# Nanobody variants against a bacterial STAS domain-containing protein

The target was a bacterial STAS domain-containing protein, with the sequence: MENKNFTLNFKTSGTVTIVEFSGYLAAGVTERLVPEVESRLVQGCRNFLFDFRGVTMLESAAVAGILSTTEKIVDERQGYLAFCNLNDVSQRVLEMVGVFLYAGCFDTAEEAIAEMTD

The starting nanobody, numbered sequentially along its chain, was: EVQLVESGGGLVQPGGSLRLSCAASGSFSSIINSAWYRQAPGKGRELVAGISSGGITHYADSVKGRFTISRDNAKNTLYLQMNSLRPEDTAVYYCAFLDTDEDTGLLAIYWGQGTLVTVSS

Folding the sequences together gives this model.
């Protein structure tokens, strides 16, 4: 049985909530990501950065959860979301499903934070 | 073997219209999204429009209101209606299908060969 391990690490830089994704992103990502983001939205957080530096694999269930979370942040709660450090495959998949029509995309976390705190 | 074949490209004057088609054949597991991309000379490939399996569409700002993506699920054929064409729309247009294996959740993107659209007087 293949072990699909991932981590999510939430931290803050100024007014930006940074979510660091790492590992193999499958259905379990959604089960953790959705409630943790919702909790921060309820607390009044509105600026999110999804940092994909550690991501090695992205399955369809994770893509669905990321898209749903993107819509919740941007459309439902009028927040802002950006992604950074995407590998080519992840960027193409998220682009194709329309995530970047809702959210920003930057090469690095530093570039994203600079834009989000301007 | 999965194949995507685009058709409908050509030379058209500014203000004109074209309809692109992308016929998909072969064994797909579950198509979750389909899209048109384009690549202009000297530029990277960019998203033009996408449509989900449930029919939700999205468009690049540069084409919104002028282009319409649609899909015939029975025929696995993707369409792009392009109206009010401008010289900056000149590019090779590619269709792409995002397939997922329902058992494993693994993703695959299939690309067509491209069809040239030239907008020039």
């Amino acid at each position: 049985m293949e072990n699909k391990n991932f981590t999510l690490n939430f931290k803050t830089s100024g007014t930006v909530t940074i979510v660091e994704f790492s590992g193999y992103l499958a259905a379990g990502v959604t089960e953790r990501l959705v409630p943790e983001v919702e909790s921060r939205l309820v607390q009044g957080c509105r600026n999110f950065l999804f940092d994909f530096r550690g991501v090695t694999m992205l399955e369809s269930a994770a893509v669905a959860g990321i898209l749903s979370t993107t819509e919740k942040i941007v459309d439902e709660r009028q927040g802002y979301l950006a992604f950074c450090n995407l590998n080519d495959v992840s960027q193409r998949v998220l682009e194709m499903v329309g995530v970047f029509l809702y959210a920003g995309c930057f090469d690095t976390a530093e570039e994203a934070i600079a834009e989000m705190t301007d | 073997e999965v194949q995507l074949v685009e058709s409908g490209g050509g030379l058209v004057q500014p203000g004109g219209s074209l309809r692109l088609s992308c016929a998909a054949s072969g064994s797909f597991s579950s198509i979750i999204n389909s899209a048109w991309y384009r690549q202009a000379p000297g530029k990277g490939r960019e998203l033009v429009a996408g449509i989900s399996s449930g029919g939700i569409t999205h468009y690049a700002d540069s084409v919104k209101g002028r282009f319409t993506i649609s899909r015939d699920n029975a025929k696995n054929t993707l369409y792009l209606q392009m109206n009010s064409l401008r010289p900056e729309d000149t590019a090779v247009y590619y269709c792409a299908f995002l397939d997922t294996d329902e058992d494993t959740g693994l993703l695959a993107i299939y690309w067509g060969q491209g069809t040239l659209v030239t907008v020039s007087s």

All structures and binding outcomes here were computed, not measured.

## Alanine 96 to glutamate and isoleucine 109 to valine

Both mutations fell in the binder's CDR3, where Ala96 touched target Met96 and Ile109 lay against target Arg92 and Met96. Next to the parent sequence, this variant was predicted to bind far worse and was dropped. It could not be placed reliably on the target. A charge beside the nonpolar methionine or a shorter side chain at 109 could have been responsible, but the two were not separated.

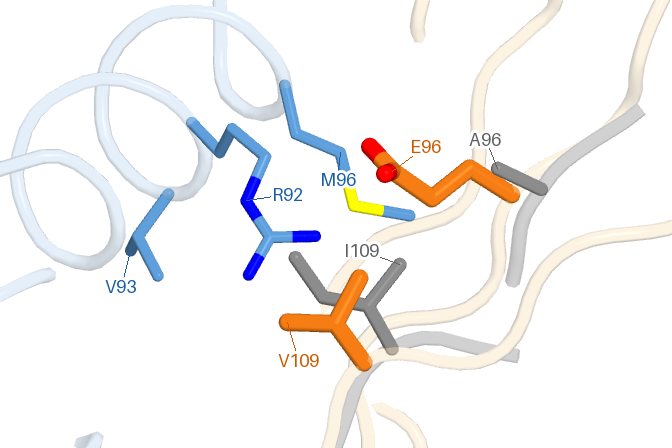
Alanine 96 to glutamate and isoleucine 109 to valine, with old side chains in gray, new ones in orange, and target Arg92, Val93 and Met96 in blue. Only one of the repeated predictions is pictured each time, with dashes for its possible hydrogen bonds; only those that persist from model to model count as bonds in the text.

## Tyrosine 59 to threonine

Binder Tyr59, in CDR2, only grazed target Leu101. With threonine there, the binder was expected to bind much less readily, and the parent sequence stayed. Threonine still grazed Leu101, but the pose shifted. Binder Tyr37 and Leu47 left target Glu95, the former hydrogen-bonding to the target's Met96 backbone and the latter meeting Leu101, while binder Ile56 reached target Glu71. The large ring may have supported the binder's own structure around CDR2.

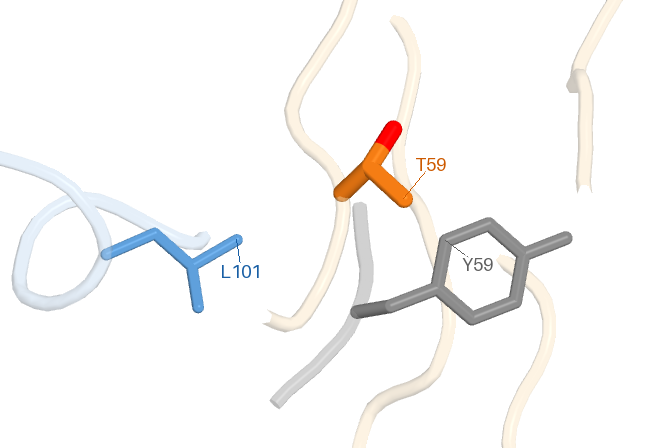
Tyrosine 59 to threonine, with target Leu101.

## Tyrosine 59 to tryptophan

The same tyrosine, at the fringe of target Leu101, was replaced with a larger ring. Predicted binding after the mutation was about unchanged, so tyrosine was retained. Tryptophan made equally faint contact, consistent with an aromatic residue here serving mainly as structural support.

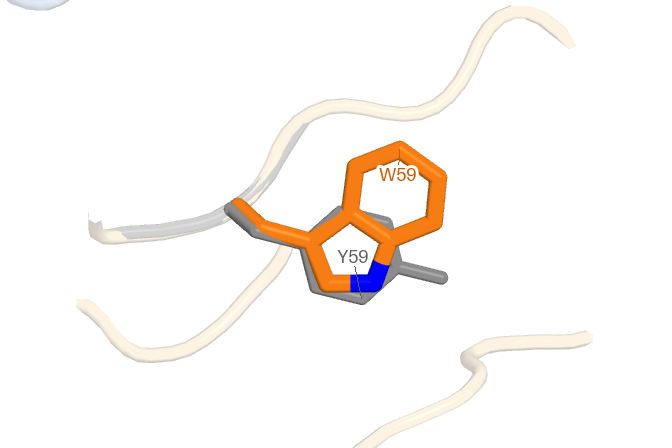
Tyrosine 59 to tryptophan, with no target residue near enough to draw.

## Glycine 105 to tryptophan

Binder Gly105, in CDR3, hydrogen-bonded through its backbone to target Ser60, including a backbone-to-backbone link. Compared with the parent sequence, the tryptophan variant bound far worse in the prediction and was set aside. Tryptophan rested against target Glu59, and the position's bonding to Ser60 was gone. Glycine, having no side chain, probably allowed a close approach that the ring prevented.

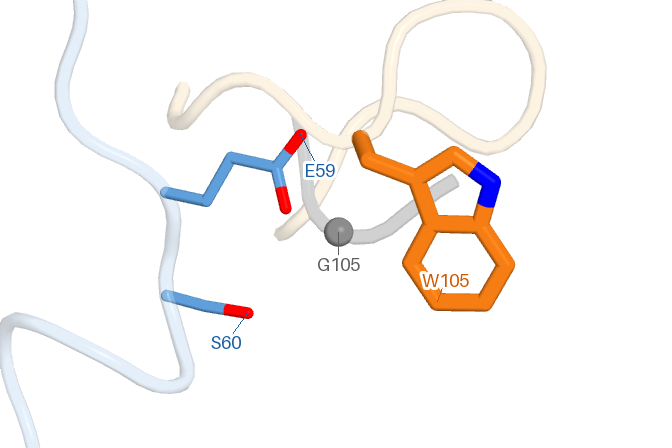
Glycine 105 to tryptophan, with target Glu59 and Ser60.

## Isoleucine 109 to lysine

Binder Ile109, which contacted target Arg92 and Met96, was now mutated alone. Carrying lysine, the binder was modelled as binding much less readily, so isoleucine stayed. No dependable binding arrangement emerged. Lysine would put a positive charge near Arg92 and remove a branched nonpolar surface from Met96, both plausibly unfavorable.

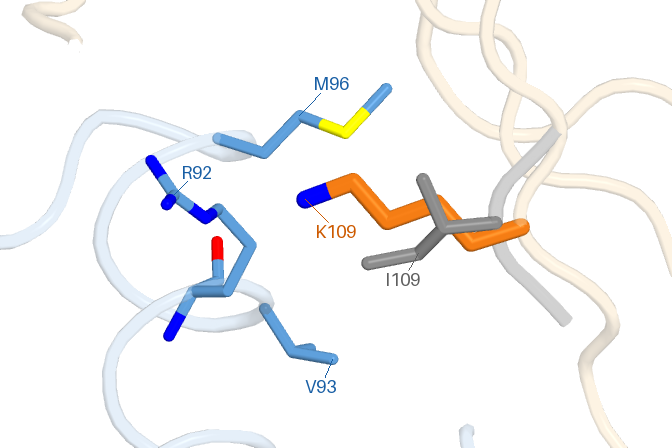
Isoleucine 109 to lysine, laid onto the parent's pose, with target Arg92, Val93 and Met96.

## Glycine 105 to isoleucine

Binder Gly105, the backbone partner of target Ser60, received a branched aliphatic side chain. Computed binding fell sharply, and the mutation was not kept. Like tryptophan, isoleucine touched target Glu59 and lost the bonding to Ser60; binder Thr100 also lost its hydrogen bond to that serine. The loop appeared to need glycine's small size or backbone freedom.

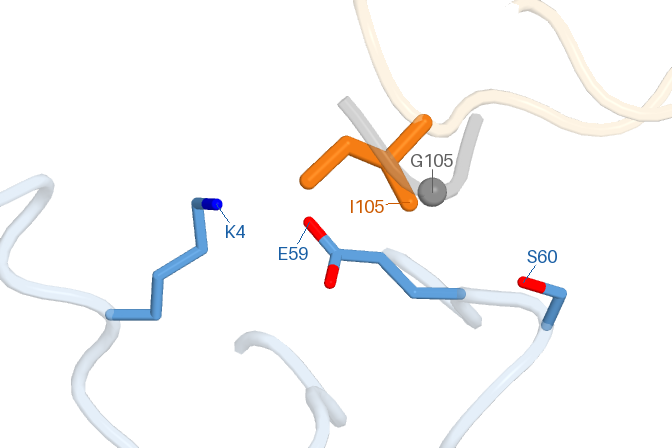
Glycine 105 to isoleucine, with target Lys4, Glu59 and Ser60.

## Phenylalanine 97 to tyrosine

Binder Phe97, in CDR3, made only glancing contact with target Met96. Beside the parent sequence, the tyrosine variant was predicted to bind about equally well and was not adopted. Its contact remained marginal, so the added hydroxyl apparently found little to do at the interface.

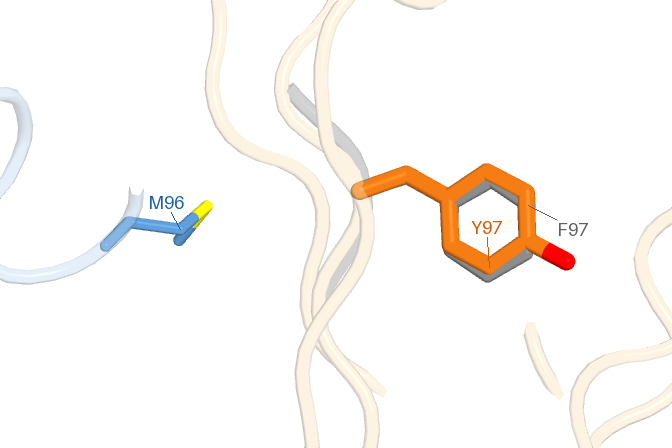
Phenylalanine 97 to tyrosine, with target Met96.

## Histidine 58 to glutamine

Binder His58, in CDR2, hydrogen-bonded to the backbone of target Met96 and lay against Val97, Gly98 and Leu101. With glutamine, the binder was expected to bind more readily, and this variant became the parent sequence. Gln58 hydrogen-bonded to the target backbone at both Glu95 and Met96 and still touched Leu101, though no longer Val97 or Gly98. A flexible amide may have been one good way to fit the exposed backbone at this helix end.

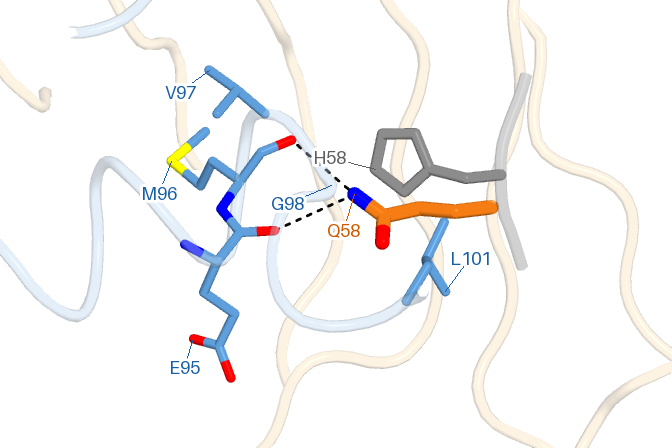
Histidine 58 to glutamine, with target Glu95, Met96, Val97, Gly98 and Leu101.

## Isoleucine 56 to glycine

Binder Ile56, also in CDR2, had no lasting contact with the target. Modelled binding after its replacement with glycine was about the same, and the parent sequence stood. Glycine made no steady contact either, suggesting that this side chain contributed little.

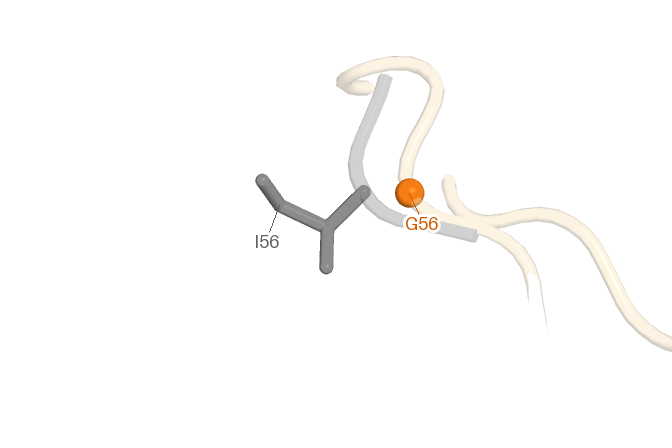
Isoleucine 56 to glycine, with no target residue within drawing range.

## Alanine 108 to threonine

Binder Ala108 sat in CDR3 between the contacting residues Leu107 and Ile109, without itself engaging the target consistently. Relative to the parent sequence, the threonine variant was predicted to bind better, and it was carried forward alongside Gln58. Thr108 also lacked a steady target contact, so the contacts did not explain the gain. Its branched side chain might have steadied the loop.

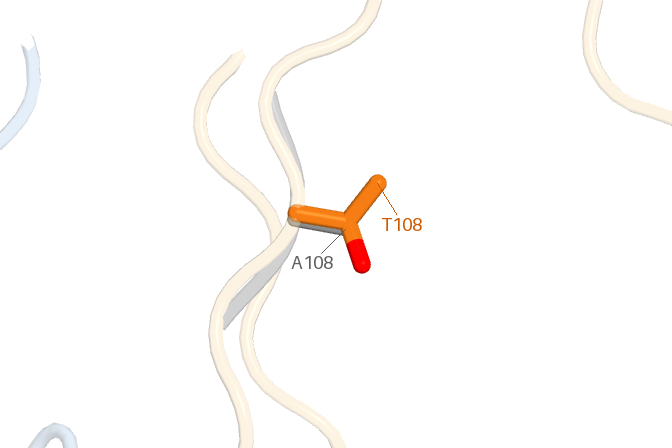
Alanine 108 to threonine, with no target residue close enough to show.

## Alanine 35 to methionine and leucine 98 to phenylalanine

Binder Ala35, in CDR1, lightly brushed target Met96 in this parent, while Leu98, in CDR3, nestled against target Val93 and Met96. With both enlarged, the binder was computed to bind much less readily, and neither mutation was kept. Its position on the target was uncertain. Extra bulk may have crowded Met96, although this variant could not assign the loss to either mutation.

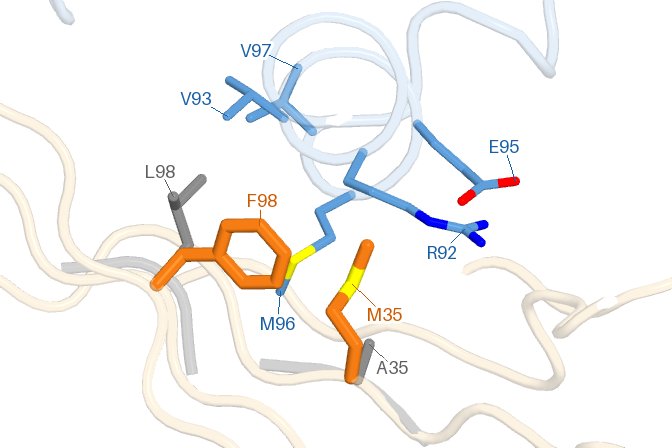
Alanine 35 to methionine and leucine 98 to phenylalanine, laid onto the parent's pose, with target Arg92, Val93, Glu95, Met96 and Val97.

## Isoleucine 56 to glycine, alongside Thr108

Binder Ile56, still without a stable target contact, was mutated again in the updated parent sequence. Predicted binding was essentially unchanged, and isoleucine remained. Glycine again made no lasting contact, supporting the view that this position lay outside the working interface.

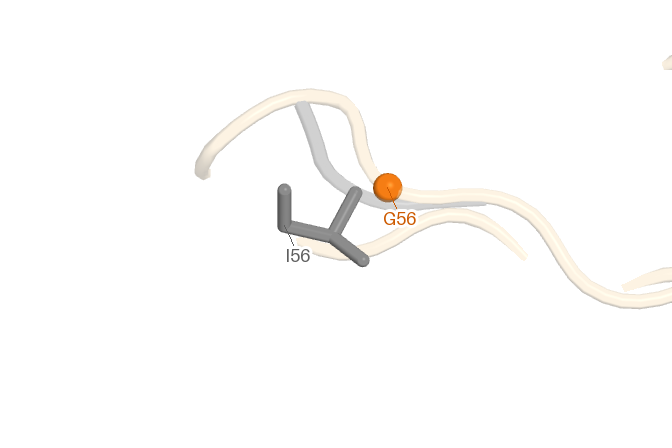
Isoleucine 56 to glycine in the Thr108 background, with no target residue near enough to draw.

## Leucine 98 to isoleucine

Binder Leu98, against target Val93 and Met96, was exchanged for its isomer. Next to the parent sequence, the variant bound far worse in the model and was discarded. No trustworthy pose was found. Isoleucine is just as large and nonpolar but branches nearer the backbone, so shape probably mattered here.

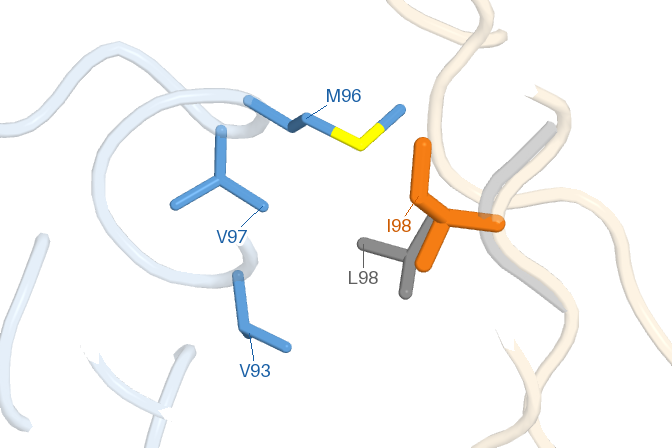
Leucine 98 to isoleucine, laid onto the parent's pose, with target Val93, Met96 and Val97.

## Phenylalanine 97 to tryptophan and isoleucine 109 to tyrosine

Binder Phe97 skimmed target Met96, and Ile109 by now contacted target Arg92, Val93 and Met96. With both mutations, the binder was expected to bind much less readily, and the parent sequence was retained. The complex could not be modelled with confidence. Either larger ring might have disrupted the fit of CDR3 against the target helix; their effects were not isolated.

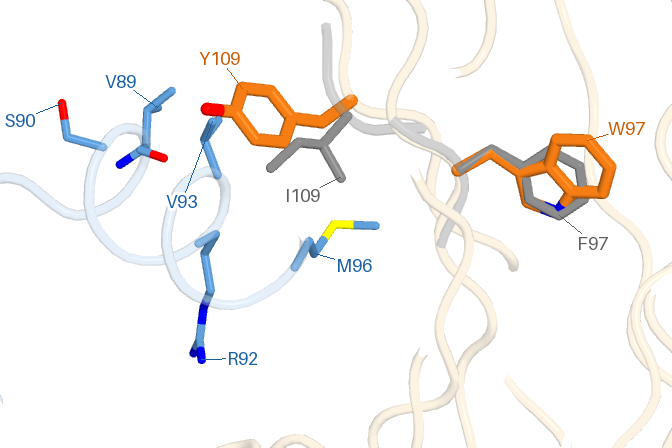
Phenylalanine 97 to tryptophan and isoleucine 109 to tyrosine, laid onto the parent's pose, with target Val89, Ser90, Arg92, Val93 and Met96.

## Leucine 107 to proline

Binder Leu107, in CDR3, spanned target Glu59, Ser60 and Val93. Computed binding after the mutation was greatly reduced, so leucine stayed. Proline kept Glu59 and Val93 but lost Ser60, which binder Thr100 now leaned against. Proline's short ring and constrained backbone probably suited this bridging role poorly.

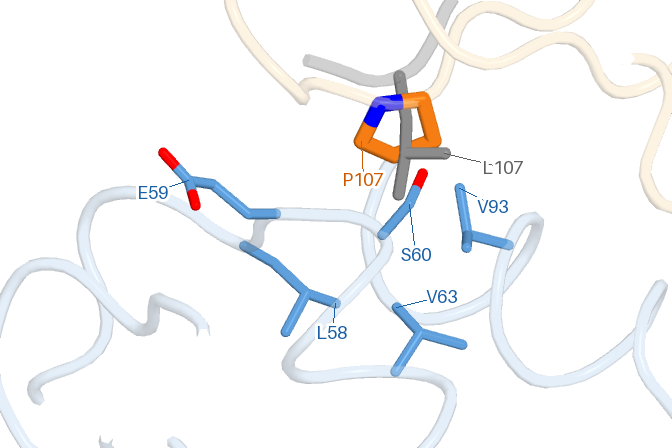
Leucine 107 to proline, with target Leu58, Glu59, Ser60, Val63 and Val93.

## Leucine 98 to phenylalanine

Binder Leu98, the partner of target Val93 and Met96, was changed to phenylalanine with Ala35 left intact. Against the parent sequence, the variant was predicted to bind far worse and was dropped. Again the binder had no reliable placement. This mutation alone was thus sufficient for a large loss, and together with the isoleucine result it suggested a space closely matched to leucine.

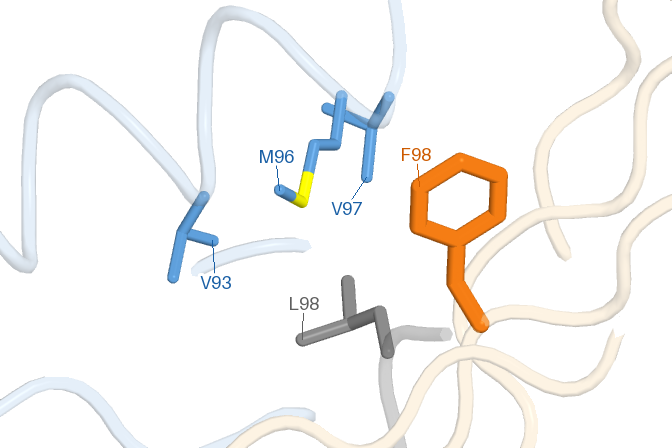
Leucine 98 to phenylalanine, with target Val93, Met96 and Val97.

## Glutamine 58 to phenylalanine

Binder Gln58 hydrogen-bonded to the backbone of target Glu95 and Met96 and touched Leu101. With phenylalanine, the binder was modelled as binding about as before, and glutamine was retained. The ring gave up the hydrogen bonding and lay across target Val97, Gly98 and Leu101. Nonpolar contact apparently compensated, perhaps more effectively than the smaller, more polar histidine ring had managed on the same patch.

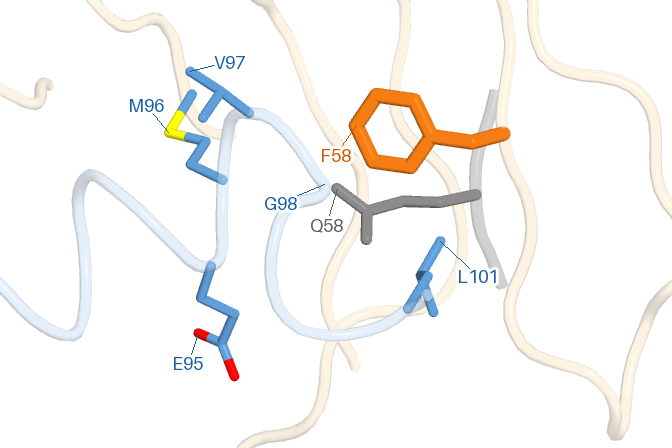
Glutamine 58 to phenylalanine, with target Glu95, Met96, Val97, Gly98 and Leu101.

## Asparagine 33 to alanine and threonine 100 to valine

In this parent, binder Asn33, in CDR1, touched target Met96 and Val97 and hydrogen-bonded to the Met96 backbone. Binder Thr100, in CDR3, hydrogen-bonded to target Ser60. Predicted binding after the two mutations improved, and both were carried forward. Ala33 rested against Met96 and Val100 against Ser60, without the former hydrogen bonds. Polar groups cost energy to strip of water, and those bonds may not have repaid it, but neither mutation could be credited individually.

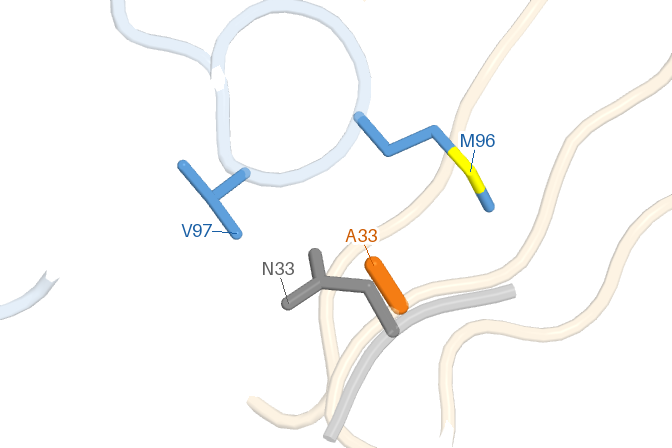
Asparagine 33 to alanine, with target Met96 and Val97.

## The final design

The best design combined asparagine 33 to alanine, histidine 58 to glutamine, threonine 100 to valine and alanine 108 to threonine. It had a confidently modelled interface and was predicted to bind far better than the starting nanobody.

Its sequence was: EVQLVESGGGLVQPGGSLRLSCAASGSFSSIIASAWYRQAPGKGRELVAGISSGGITQYADSVKGRFTISRDNAKNTLYLQMNSLRPEDTAVYYCAFLDVDEDTGLLTIYWGQGTLVTVSS

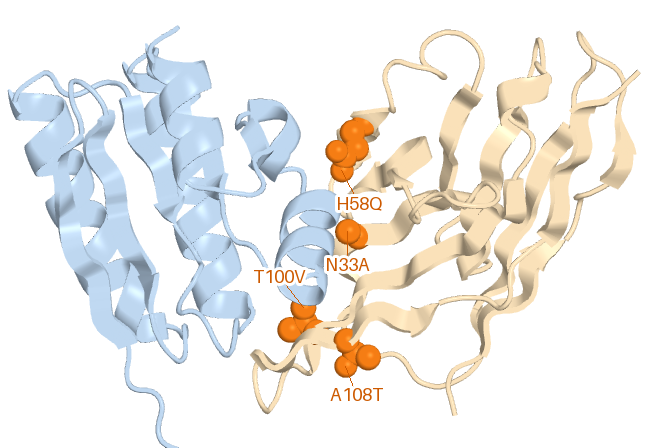
The final complex, with the target in pale blue, the binder in pale orange, and side chains that differ from the start as orange spheres.

## What this target wants from a binder

The predictions favored a close-fitting, largely nonpolar surround for target Met96, formed by binder Ala33, Ala35, Tyr37, Ala96, Leu98 and Ile109, with the last two also covering target Val93. Leucine was preferred at 98 over both isoleucine and phenylalanine. Lysine at 109 fared badly, as did every paired mutation that added bulk or charge around the methionine.

At target Glu59 and Ser60, the predictions favored glycine at binder 105 for backbone hydrogen bonding and leucine at 107 to bridge across to Val93. Bulky side chains at 105 and proline at 107 were changes to avoid. Valine at 100 was favored when paired with alanine at 33.

The binder's framework also took part: Tyr37 hydrogen-bonded to target Glu95, Leu47 lay against it, and the Arg45 backbone bonded to target Arg92, though none was mutated. Near target Leu101, binder position 58 accepted either glutamine or phenylalanine. Among binder positions with little direct contact, the predictions favored an aromatic ring at 59 and threonine at 108, and were indifferent to glycine at 56 or tyrosine at 97.